# Shaping a minibinder against a GNAT acetyltransferase

A tryptophan on one of the target's helices is the landmark of this binding site, offering both a broad aromatic face and a hydrogen bond donor. The target is a GNAT family acetyltransferase from Pseudomonadota, and the binder is a three-helix protein of 91 residues. All structures and binding effects described here are computed predictions and should not be taken as experimental results.

Target sequence: MLTIRKANGGDVLDTWEIRKASVRVACAEYYPEASLSAWVAGLPTDKWARIVERDFYVAVDDGLVVGTGMLTVANGQVDAIFVRPSHMGRGVGRSMLASLEALARDHGLASMRLDATLNAAPFYRSCGWSGTSISTYRTSSGLELACVPMTKCVGSV

Starting binder: SEEDDDAEAVAFFLSAFEEMLEALRAEARAKLKKKGGKGEKELEKILADAKKEHGKIIKKNASEESFWMLERIKAHFMGEAAAKVKAVIKK

Folding the sequences together gives this model.
């Protein structure tokens, strides 16, 4: 049975491991295994732990943390949608997004937003998010990174 | 503090990128040895340049950008380095 709940400090290691596993799957085609292992090595920072404790939600299936998601309620920004590879394709990400939508509605937000990686945009579109243009996110230093900016309206039920 | 969080992020991303570059170096050197060892100097220049550029950009962006954006910056520079190294090995 899949449930979504607010994360706490006990979830920090699981959320870190899910991010690492997701990076490994997403980047496997582009890097040698040893480089990919080095990329995902390490322990979570104090900054990661604080973000998890403050803003994360976790998806739990039979006591196992299998997914993450984050909503910044001040502006409706969604981040950190990760699903444990063993549980991909089973509606975990969709359930997480539905829970964040309910949270956004409870906080009086009219919409949510995110900047999808190019490979993730079709998934968000299947969840009712709008955005088809490939754009660039320009960092404060002027570096340009490809993305698909996406939005979803959160209507009253 | 905000300054402590920025310093932590910089240290984290510099260390992570260095570890990724060391792994890339090791694998590339093994492949270059199988091909007679040519390309070692070009490999070291690619890795040195990648380290320098990544470090410059992470330091400039740590105070203004989210953890997620710093992660994407790291992936960008590592992807560029890996592609250049692959080209050296292919020669």
């Amino acid at each position: 049975m899949l449930t979504i709940r607010k994360a706490n400090g006990g979830d920090v290691l699981d959320t870190w491991e899910i991010r690492k596993a997701s990076v490994r799957v997403a980047c496997a085609e582009y890097y040698p295994e040893a480089s990919l292992s080095a990329w995902v090595a390490g322990l979570p920072t104090d900054k990661w732990a604080r973000i998890v404790e403050r803003d994360f939600y976790v998806a739990v299936d039979d006591g196992l943390v299998v997914g993450t998601g984050m909503l910044t309620v001040a502006n409706g920004q969604v981040d950190a949608i990760f699903v444990r590879p063993s549980h991909m394709g089973r509606g975990v990400g969709r359930s997480m997004l539905a829970s964040l939508e309910a949270l956004a509605r409870d906080h009086g937000l009219a919409s949510m937003r995110l900047d999808a990686t190019l490979n993730a945009a079709p998934f968000y579109r299947s969840c009712g998010w709008s955005g088809t243009s490939i754009s660039t996110y320009r960092t404060s230093s002027g570096l340009e990174l490809a993305c698909v900016p996406m939005t979803k309206c959160v209507g009253s039920v | 503090s905000e300054e402590d969080d920025d310093a932590e992020a910089v240290a984290f991303f510099l260390s992570a990128f260095e570890e990724m570059l060391e792994a890339l170096r090791a694998e590339a050197r093994a492949k270059l040895k199988k091909k007679g060892g040519k390309g070692e100097k070009e490999l070291e220049k690619i890795l040195a340049d990648a380290k320098k550029e990544h470090g410059k950009i992470i330091k400039k962006n740590a105070s203004e950008e989210s953890f997620w954006m710093l992660e994407r910056i790291k992936a960008h520079f590592m992807g560029e380095a890996a592609a250049k190294v692959k080209a050296v090995i292919k020669k």

Each mutant is compared with the parent sequence, meaning the best design so far. Mutations are always in the binder, and target residues are identified as such.

## R72G

What happens when R72, in helix 3, becomes glycine?

Result: R72G is predicted to destabilize the complex severely. The arginine only grazes target D115, L145 and C147, yet the mutant cannot be placed reliably on the target. Such light contacts do not explain the loss. Glycine's flexibility may weaken the helix that supplies much of the interface.

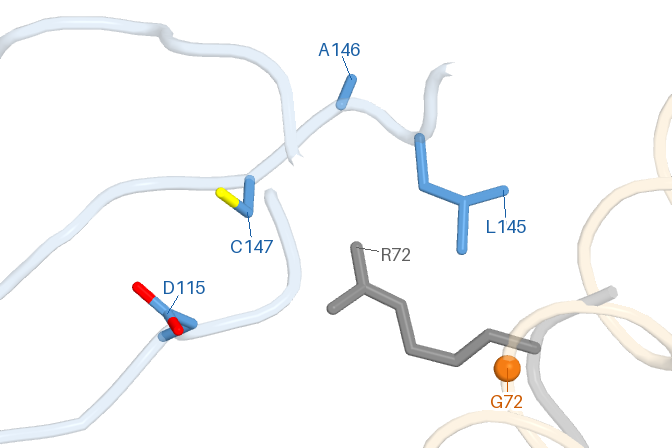
R72G near target D115, L145, A146 and C147, with the old side chain gray, the new one orange and target residues blue. These views use one predicted model apiece and draw its polar contacts as dashes; only those that persist from model to model count as bonds in the text.

## E8R and M69G

How does the binder respond to E8R in helix 1 together with M69G in helix 3?

Result: Predicted affinity falls. In the parent sequence, E8 hydrogen bonds to the backbone of target D46 and K47, while M69 rests against target Y137 and T139. Arginine could relieve repulsion from target D46, but lost hydrogen bonds or lost packing may outweigh that. The mutant's structure is too uncertain to say which.

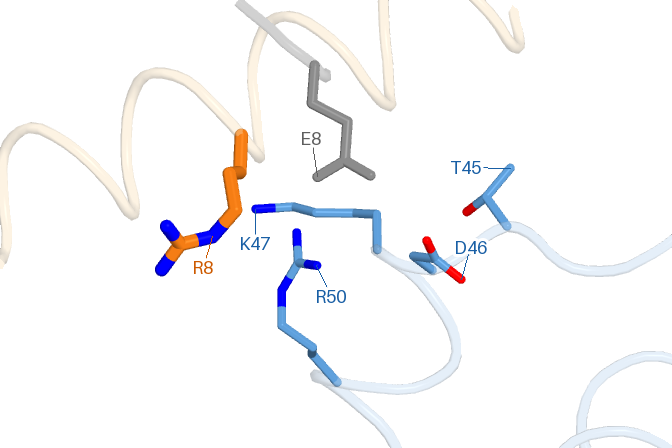
E8R beside target T45, D46, K47 and R50.

## L24S and A75E

What follows from placing serine at 24 in helix 1 and glutamate at 75 in helix 3?

Result: The pair is predicted to be strongly deleterious, with no dependable binding mode. In the parent sequence, L24 lies against target P32, and A75 meets target W39 while its backbone hydrogen bonds to target Y31. A charge beside these aromatic rings is plausibly costly, though losing the leucine may also matter.

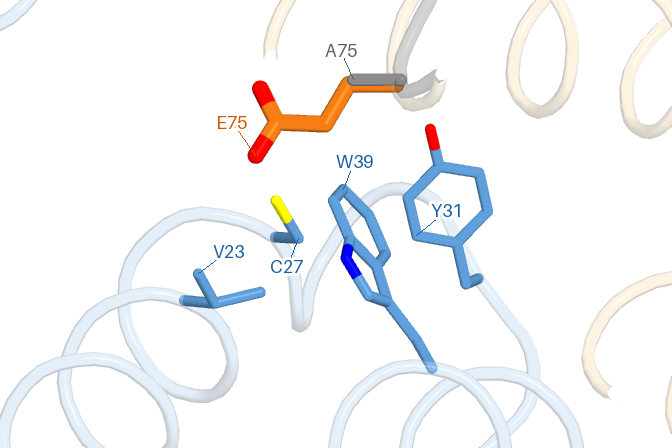
A75E laid onto the parent's pose, among target V23, C27, Y31 and W39.

## E65D

Does it matter if E65, in the loop before helix 3, is shortened by one carbon?

Result: E65D is predicted to destabilize the complex. The glutamate hydrogen bonds to target Y137 and the backbone of target S140, and leans on target T139. The mutant has no trustworthy placement, but a reasonable inference is that aspartate, despite its identical charge, lacks the reach for these bonds.

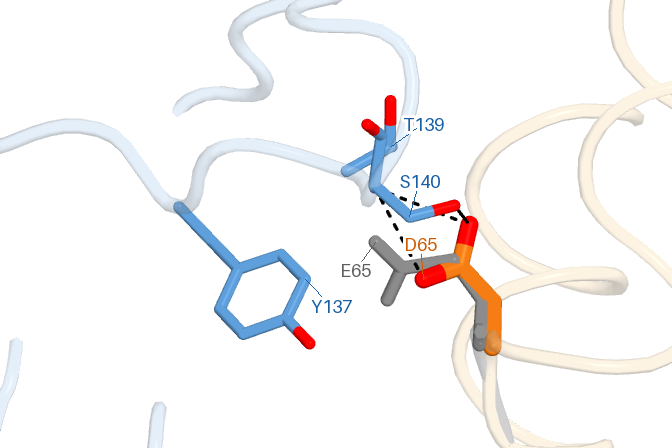
E65D next to target Y137, T139 and S140.

## K60E, N61S and M78F

What is the effect of K60E and N61S in helix 2, combined with M78F in helix 3?

Result: Predicted affinity rises, and all three mutations enter the parent sequence. F78 keeps methionine's contact with target Y31 and adds target S35, so an aromatic ring seems to suit this patch. S61 retains a hydrogen bond to target S141 but gives up asparagine's bonds to target T139 and S140. E60 only skims the loop where lysine rested on target S141.

Elsewhere, binder I57 gains contact with target S141 and binder M20 with target S35, while binder W68 leaves target W48. No single mutation can take the credit.

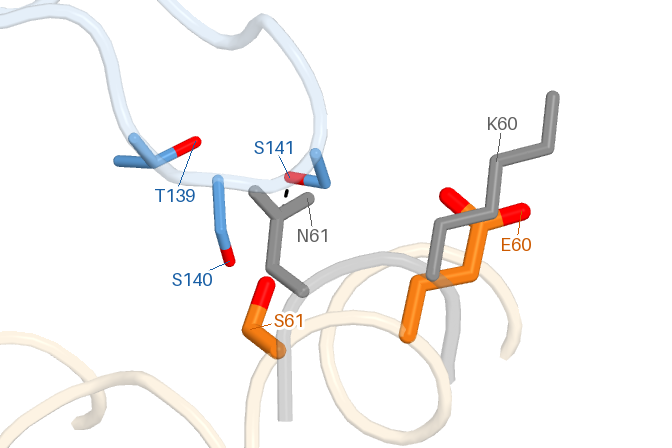
N61S and K60E alongside target T139, S140 and S141.

## E19M, A62N and F77V

How do E19M, A62N and F77V, one in each helix, affect the complex?

Result: They are predicted to destabilize it greatly. In the parent sequence, E19 hardly reaches target A38, the backbone of A62 hydrogen bonds to target K47, and F77 sits against target L143. Valine is shorter than phenylalanine and less suited to helices, which could weaken that hydrophobic contact. With three mutations and no reliable model of the complex, the cause stays open.

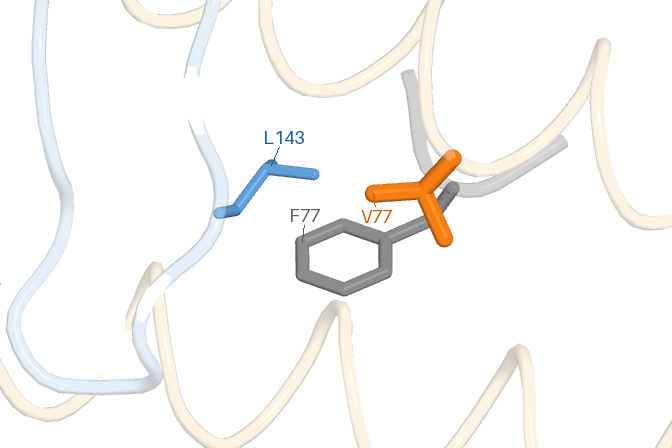
F77V beside target L143.

## I57L, A75K and F78A

What if I57L in helix 2 accompanies A75K and F78A in helix 3?

Result: Predicted affinity falls sharply, and the binder finds no convincing position. In the parent sequence, I57 touches target S141, A75 touches target W39, and F78 covers target Y31 and S35. Lysine probably crowds the space around position 75 while alanine removes the neighboring ring, although neither effect is tested alone.

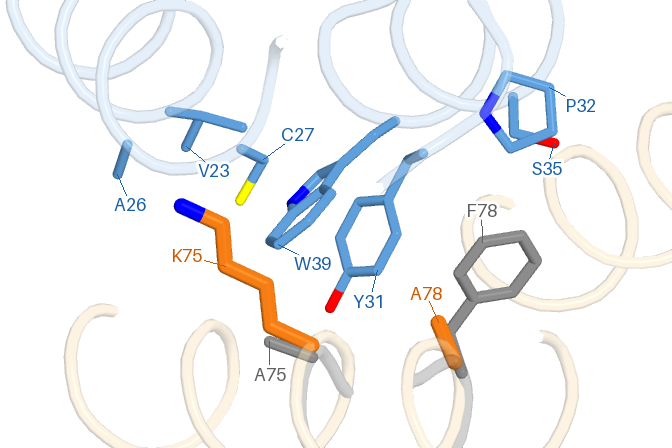
A75K and F78A laid onto the parent's pose, near target V23, Y31, P32, S35 and W39.

## A9Q and E64Q

What does glutamine do at both position 9 in helix 1 and position 64 in the loop?

Result: The pair is predicted to be neutral and is not carried forward. Q9 makes fuller contact with target K47 than alanine does, and Q64 rests on target S140 just as glutamate does. This suggests that the contact at 64 does not depend on a negative charge.

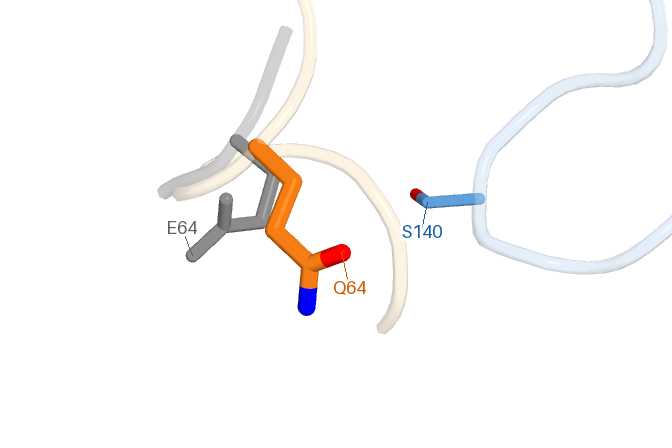
E64Q next to target S140.

## A23E, L70M and R72V

How does the design fare with A23E in helix 1 plus L70M and R72V in helix 3?

Result: This mutant is predicted to be highly deleterious, and its binding geometry is unresolved. In the parent sequence, A23 fits against target A34 and S35, and L70 brushes target K47. R72 now lies on target L145 and hydrogen bonds to the backbone of target A146. Glutamate may be too large at 23, and valine cannot offer arginine's long polar reach. Either could contribute.

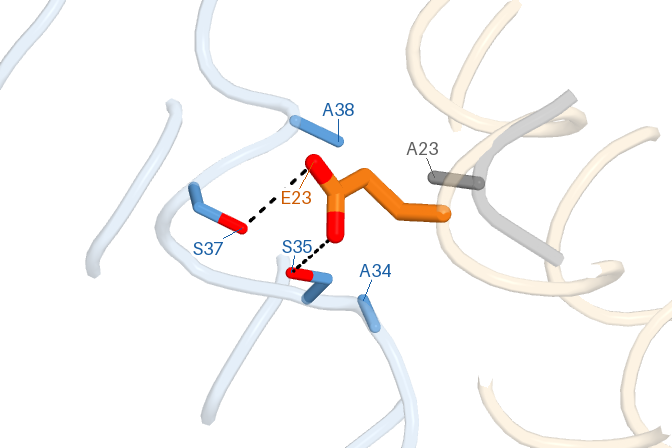
A23E facing target A34, S35, S37 and A38.

## W68E and K74M

What comes of introducing one charge and removing another in helix 3, through W68E and K74M?

Result: Together they are predicted to stabilize the complex, and both join the parent sequence. W68 contacts target I51, F56, M70, D79 and A80. E68 trades that packing for a hydrogen bond to the backbone of target A80, at the price of sitting near the negative target D79.

M74 keeps lysine's contact with target W39 without placing a positive charge near target R19. That relief may help, as may removing a bulky ring at 68, but the two cannot be separated here.

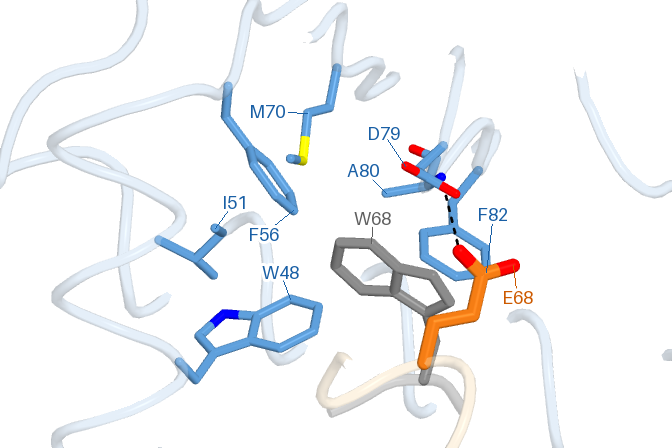
W68E among target W48, I51, F56, M70, D79, A80 and F82.

## D5G, E64D and I73N

Where do D5G in helix 1, E64D in the loop and I73N in helix 3 leave the design?

Result: Predicted affinity falls steeply. G5 loses aspartate's salt bridge with target R50 and only grazes target R54. D64 no longer rests on target S140, and N73 keeps isoleucine's contact with target L143 but not with target T139. Binder E27 and F78 also leave target P32, so the damage may be spread across the interface.

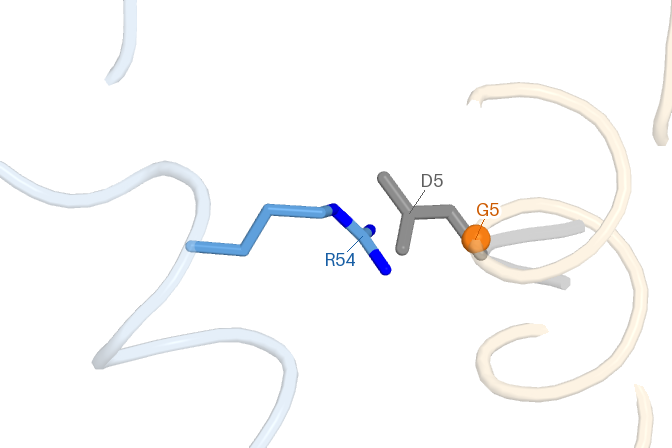
D5G near target R54, with the old binder laid onto the new pose.

## A9Q and E60Y

What happens when A9Q is paired with E60Y in helix 2?

Result: The combination is predicted to be strongly deleterious, leaving no credible bound structure. In the parent sequence, A9 only skims target K47, and E60 does the same at target S140 and S141. Because A9Q is tolerated alongside E64Q, suspicion falls on the bulky tyrosine. That comparison uses a different parent, however, and these faint contacts do not explain the result.

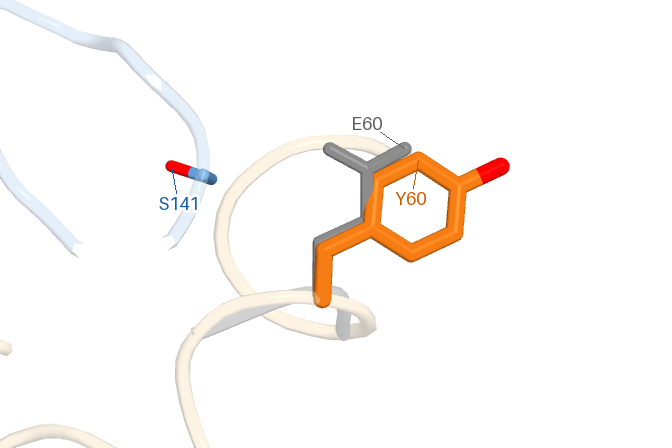
E60Y laid onto the parent's pose, beside target S141.

## F78D

How does aspartate compare with phenylalanine at position 78 in helix 3?

Result: F78D alone is predicted to destabilize the complex severely. The ring lies across target Y31, P32 and S35, and the mutant cannot be positioned with confidence. Tyrosine and proline present largely nonpolar surfaces, which a short, charged side chain is unlikely to cover well.

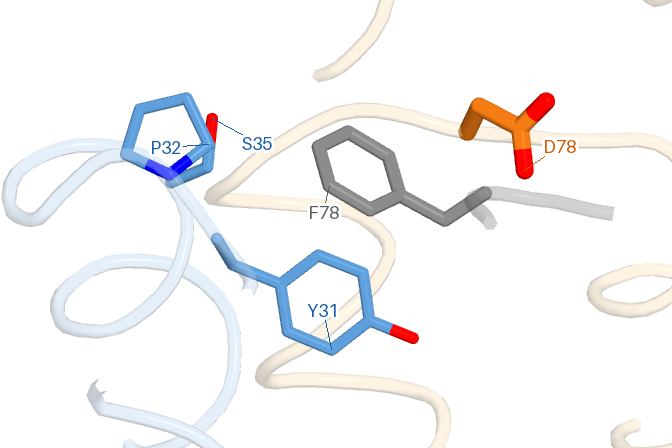
F78D laid onto the parent's pose, against target Y31, P32 and S35.

## E68V

What does valine do in place of the glutamate at position 68 in helix 3?

Result: E68V is predicted to be highly beneficial and becomes part of the parent sequence. It gives up the hydrogen bond to the backbone of target A80 and makes only glancing contact with target W48 and F82. The likely gain is the removal of a negative charge near target D79, rather than packing by valine itself. Elsewhere, binder A9 settles against target K47 and binder L24 against target P32, which binder F78 no longer touches.

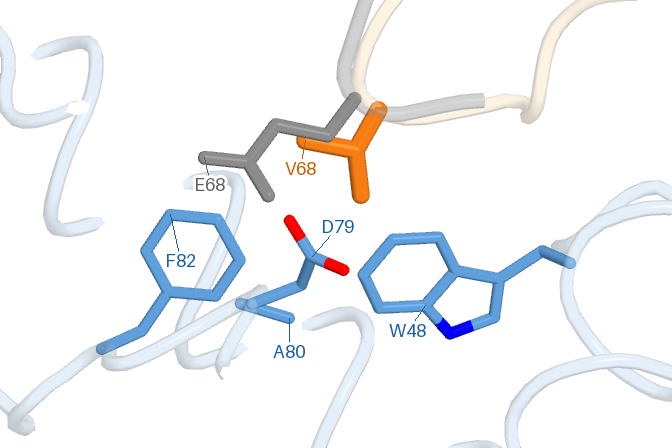
E68V among target W48, D79, A80 and F82.

## F12W and A75L

What is the effect of enlarging two hydrophobic residues, with F12W in helix 1 and A75L in helix 3?

Result: Predicted affinity falls by a wide margin. W12 keeps phenylalanine's contacts with target W16 and T45, adding target W39 and a hydrogen bond to the backbone of target L43. L75 meets target V23 and Y31 instead of target W39.

Meanwhile, binder M20, L24 and F67 lose contact with target A38, P32 and R19, respectively. The added bulk may push the binder out of its seat, so new local contacts need not mean a better fit.

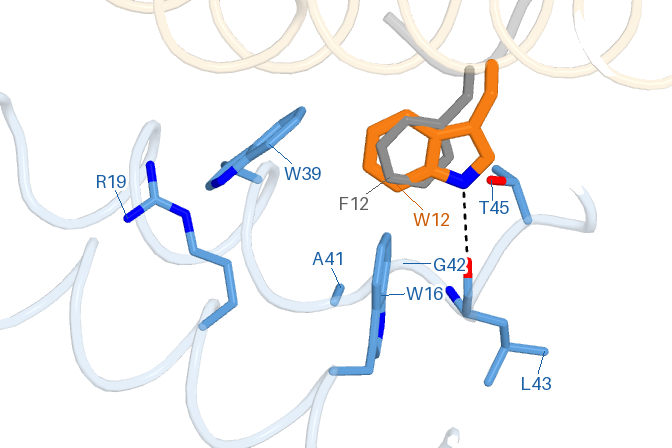
F12W surrounded by target W16, R19, W39, L43 and T45.

## R72K and M74V

How do R72K and M74V, both in helix 3, change the interaction?

Result: The pair is predicted to be deleterious and is not kept. K72 exchanges arginine's hydrogen bond to the backbone of target A146 for a salt bridge with target D79. V74, like methionine, touches target W39. In helix 1, binder F12 and A16 gain contact with target W39, while binder M20 leaves target S35 and A38. Even substitutions that preserve charge or hydrophobicity appear able to shift the interface.

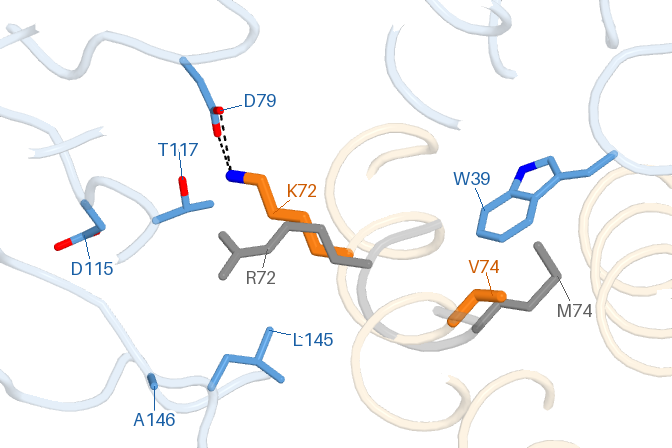
R72K and M74V with target W39, D79, D115, T117, L145 and A146.

## The best design

The best design carries K60E, N61S, W68V, K74M and M78F. Its predicted affinity is far above that of the starting binder, and its interface is modelled with confidence.

Final binder: SEEDDDAEAVAFFLSAFEEMLEALRAEARAKLKKKGGKGEKELEKILADAKKEHGKIIKESASEESFVMLERIMAHFFGEAAAKVKAVIKK

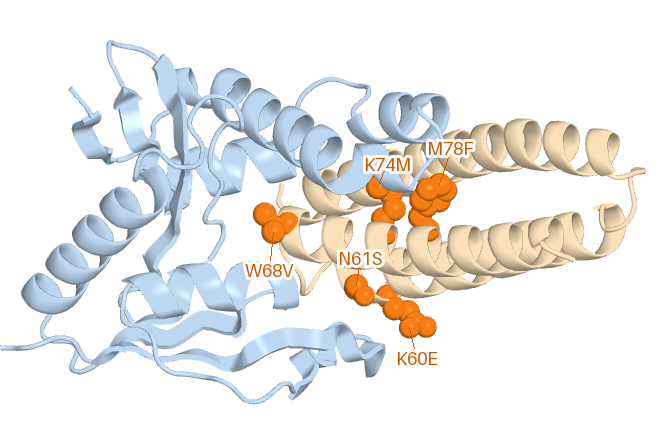
The whole final complex, with the target pale blue, the binder pale orange and side chains that differ from the start shown as orange spheres.

## What this target wants from a binder

The predictions favor a largely nonpolar helix 3 surface against target Y31 and W39, with phenylalanine at 78, methionine at 74 and alanine at 75. Aspartate at 78 is costly on its own, and every mutant with a larger residue at 75 fares much worse, though always with other mutations present. At 68, near target D79, small, uncharged valine is the best option tried.

Along the target's strands and the loop between them, the favored design keeps hydrophobic M69, I73 and F77, together with hydrogen bonds from S61, E65 and R72. Single mutations support the long side chains at 65 and 72, while the evidence for the others comes from combinations. Binder F12 and F67 cover target W16, and binder D5 and E71 form salt bridges with target R50 and R19, respectively.

The predictions argue against glycine in the interface helices, shortening the acid at 65, placing like charges close together at 68 or 74, and adding bulk or charge where an alanine already fits.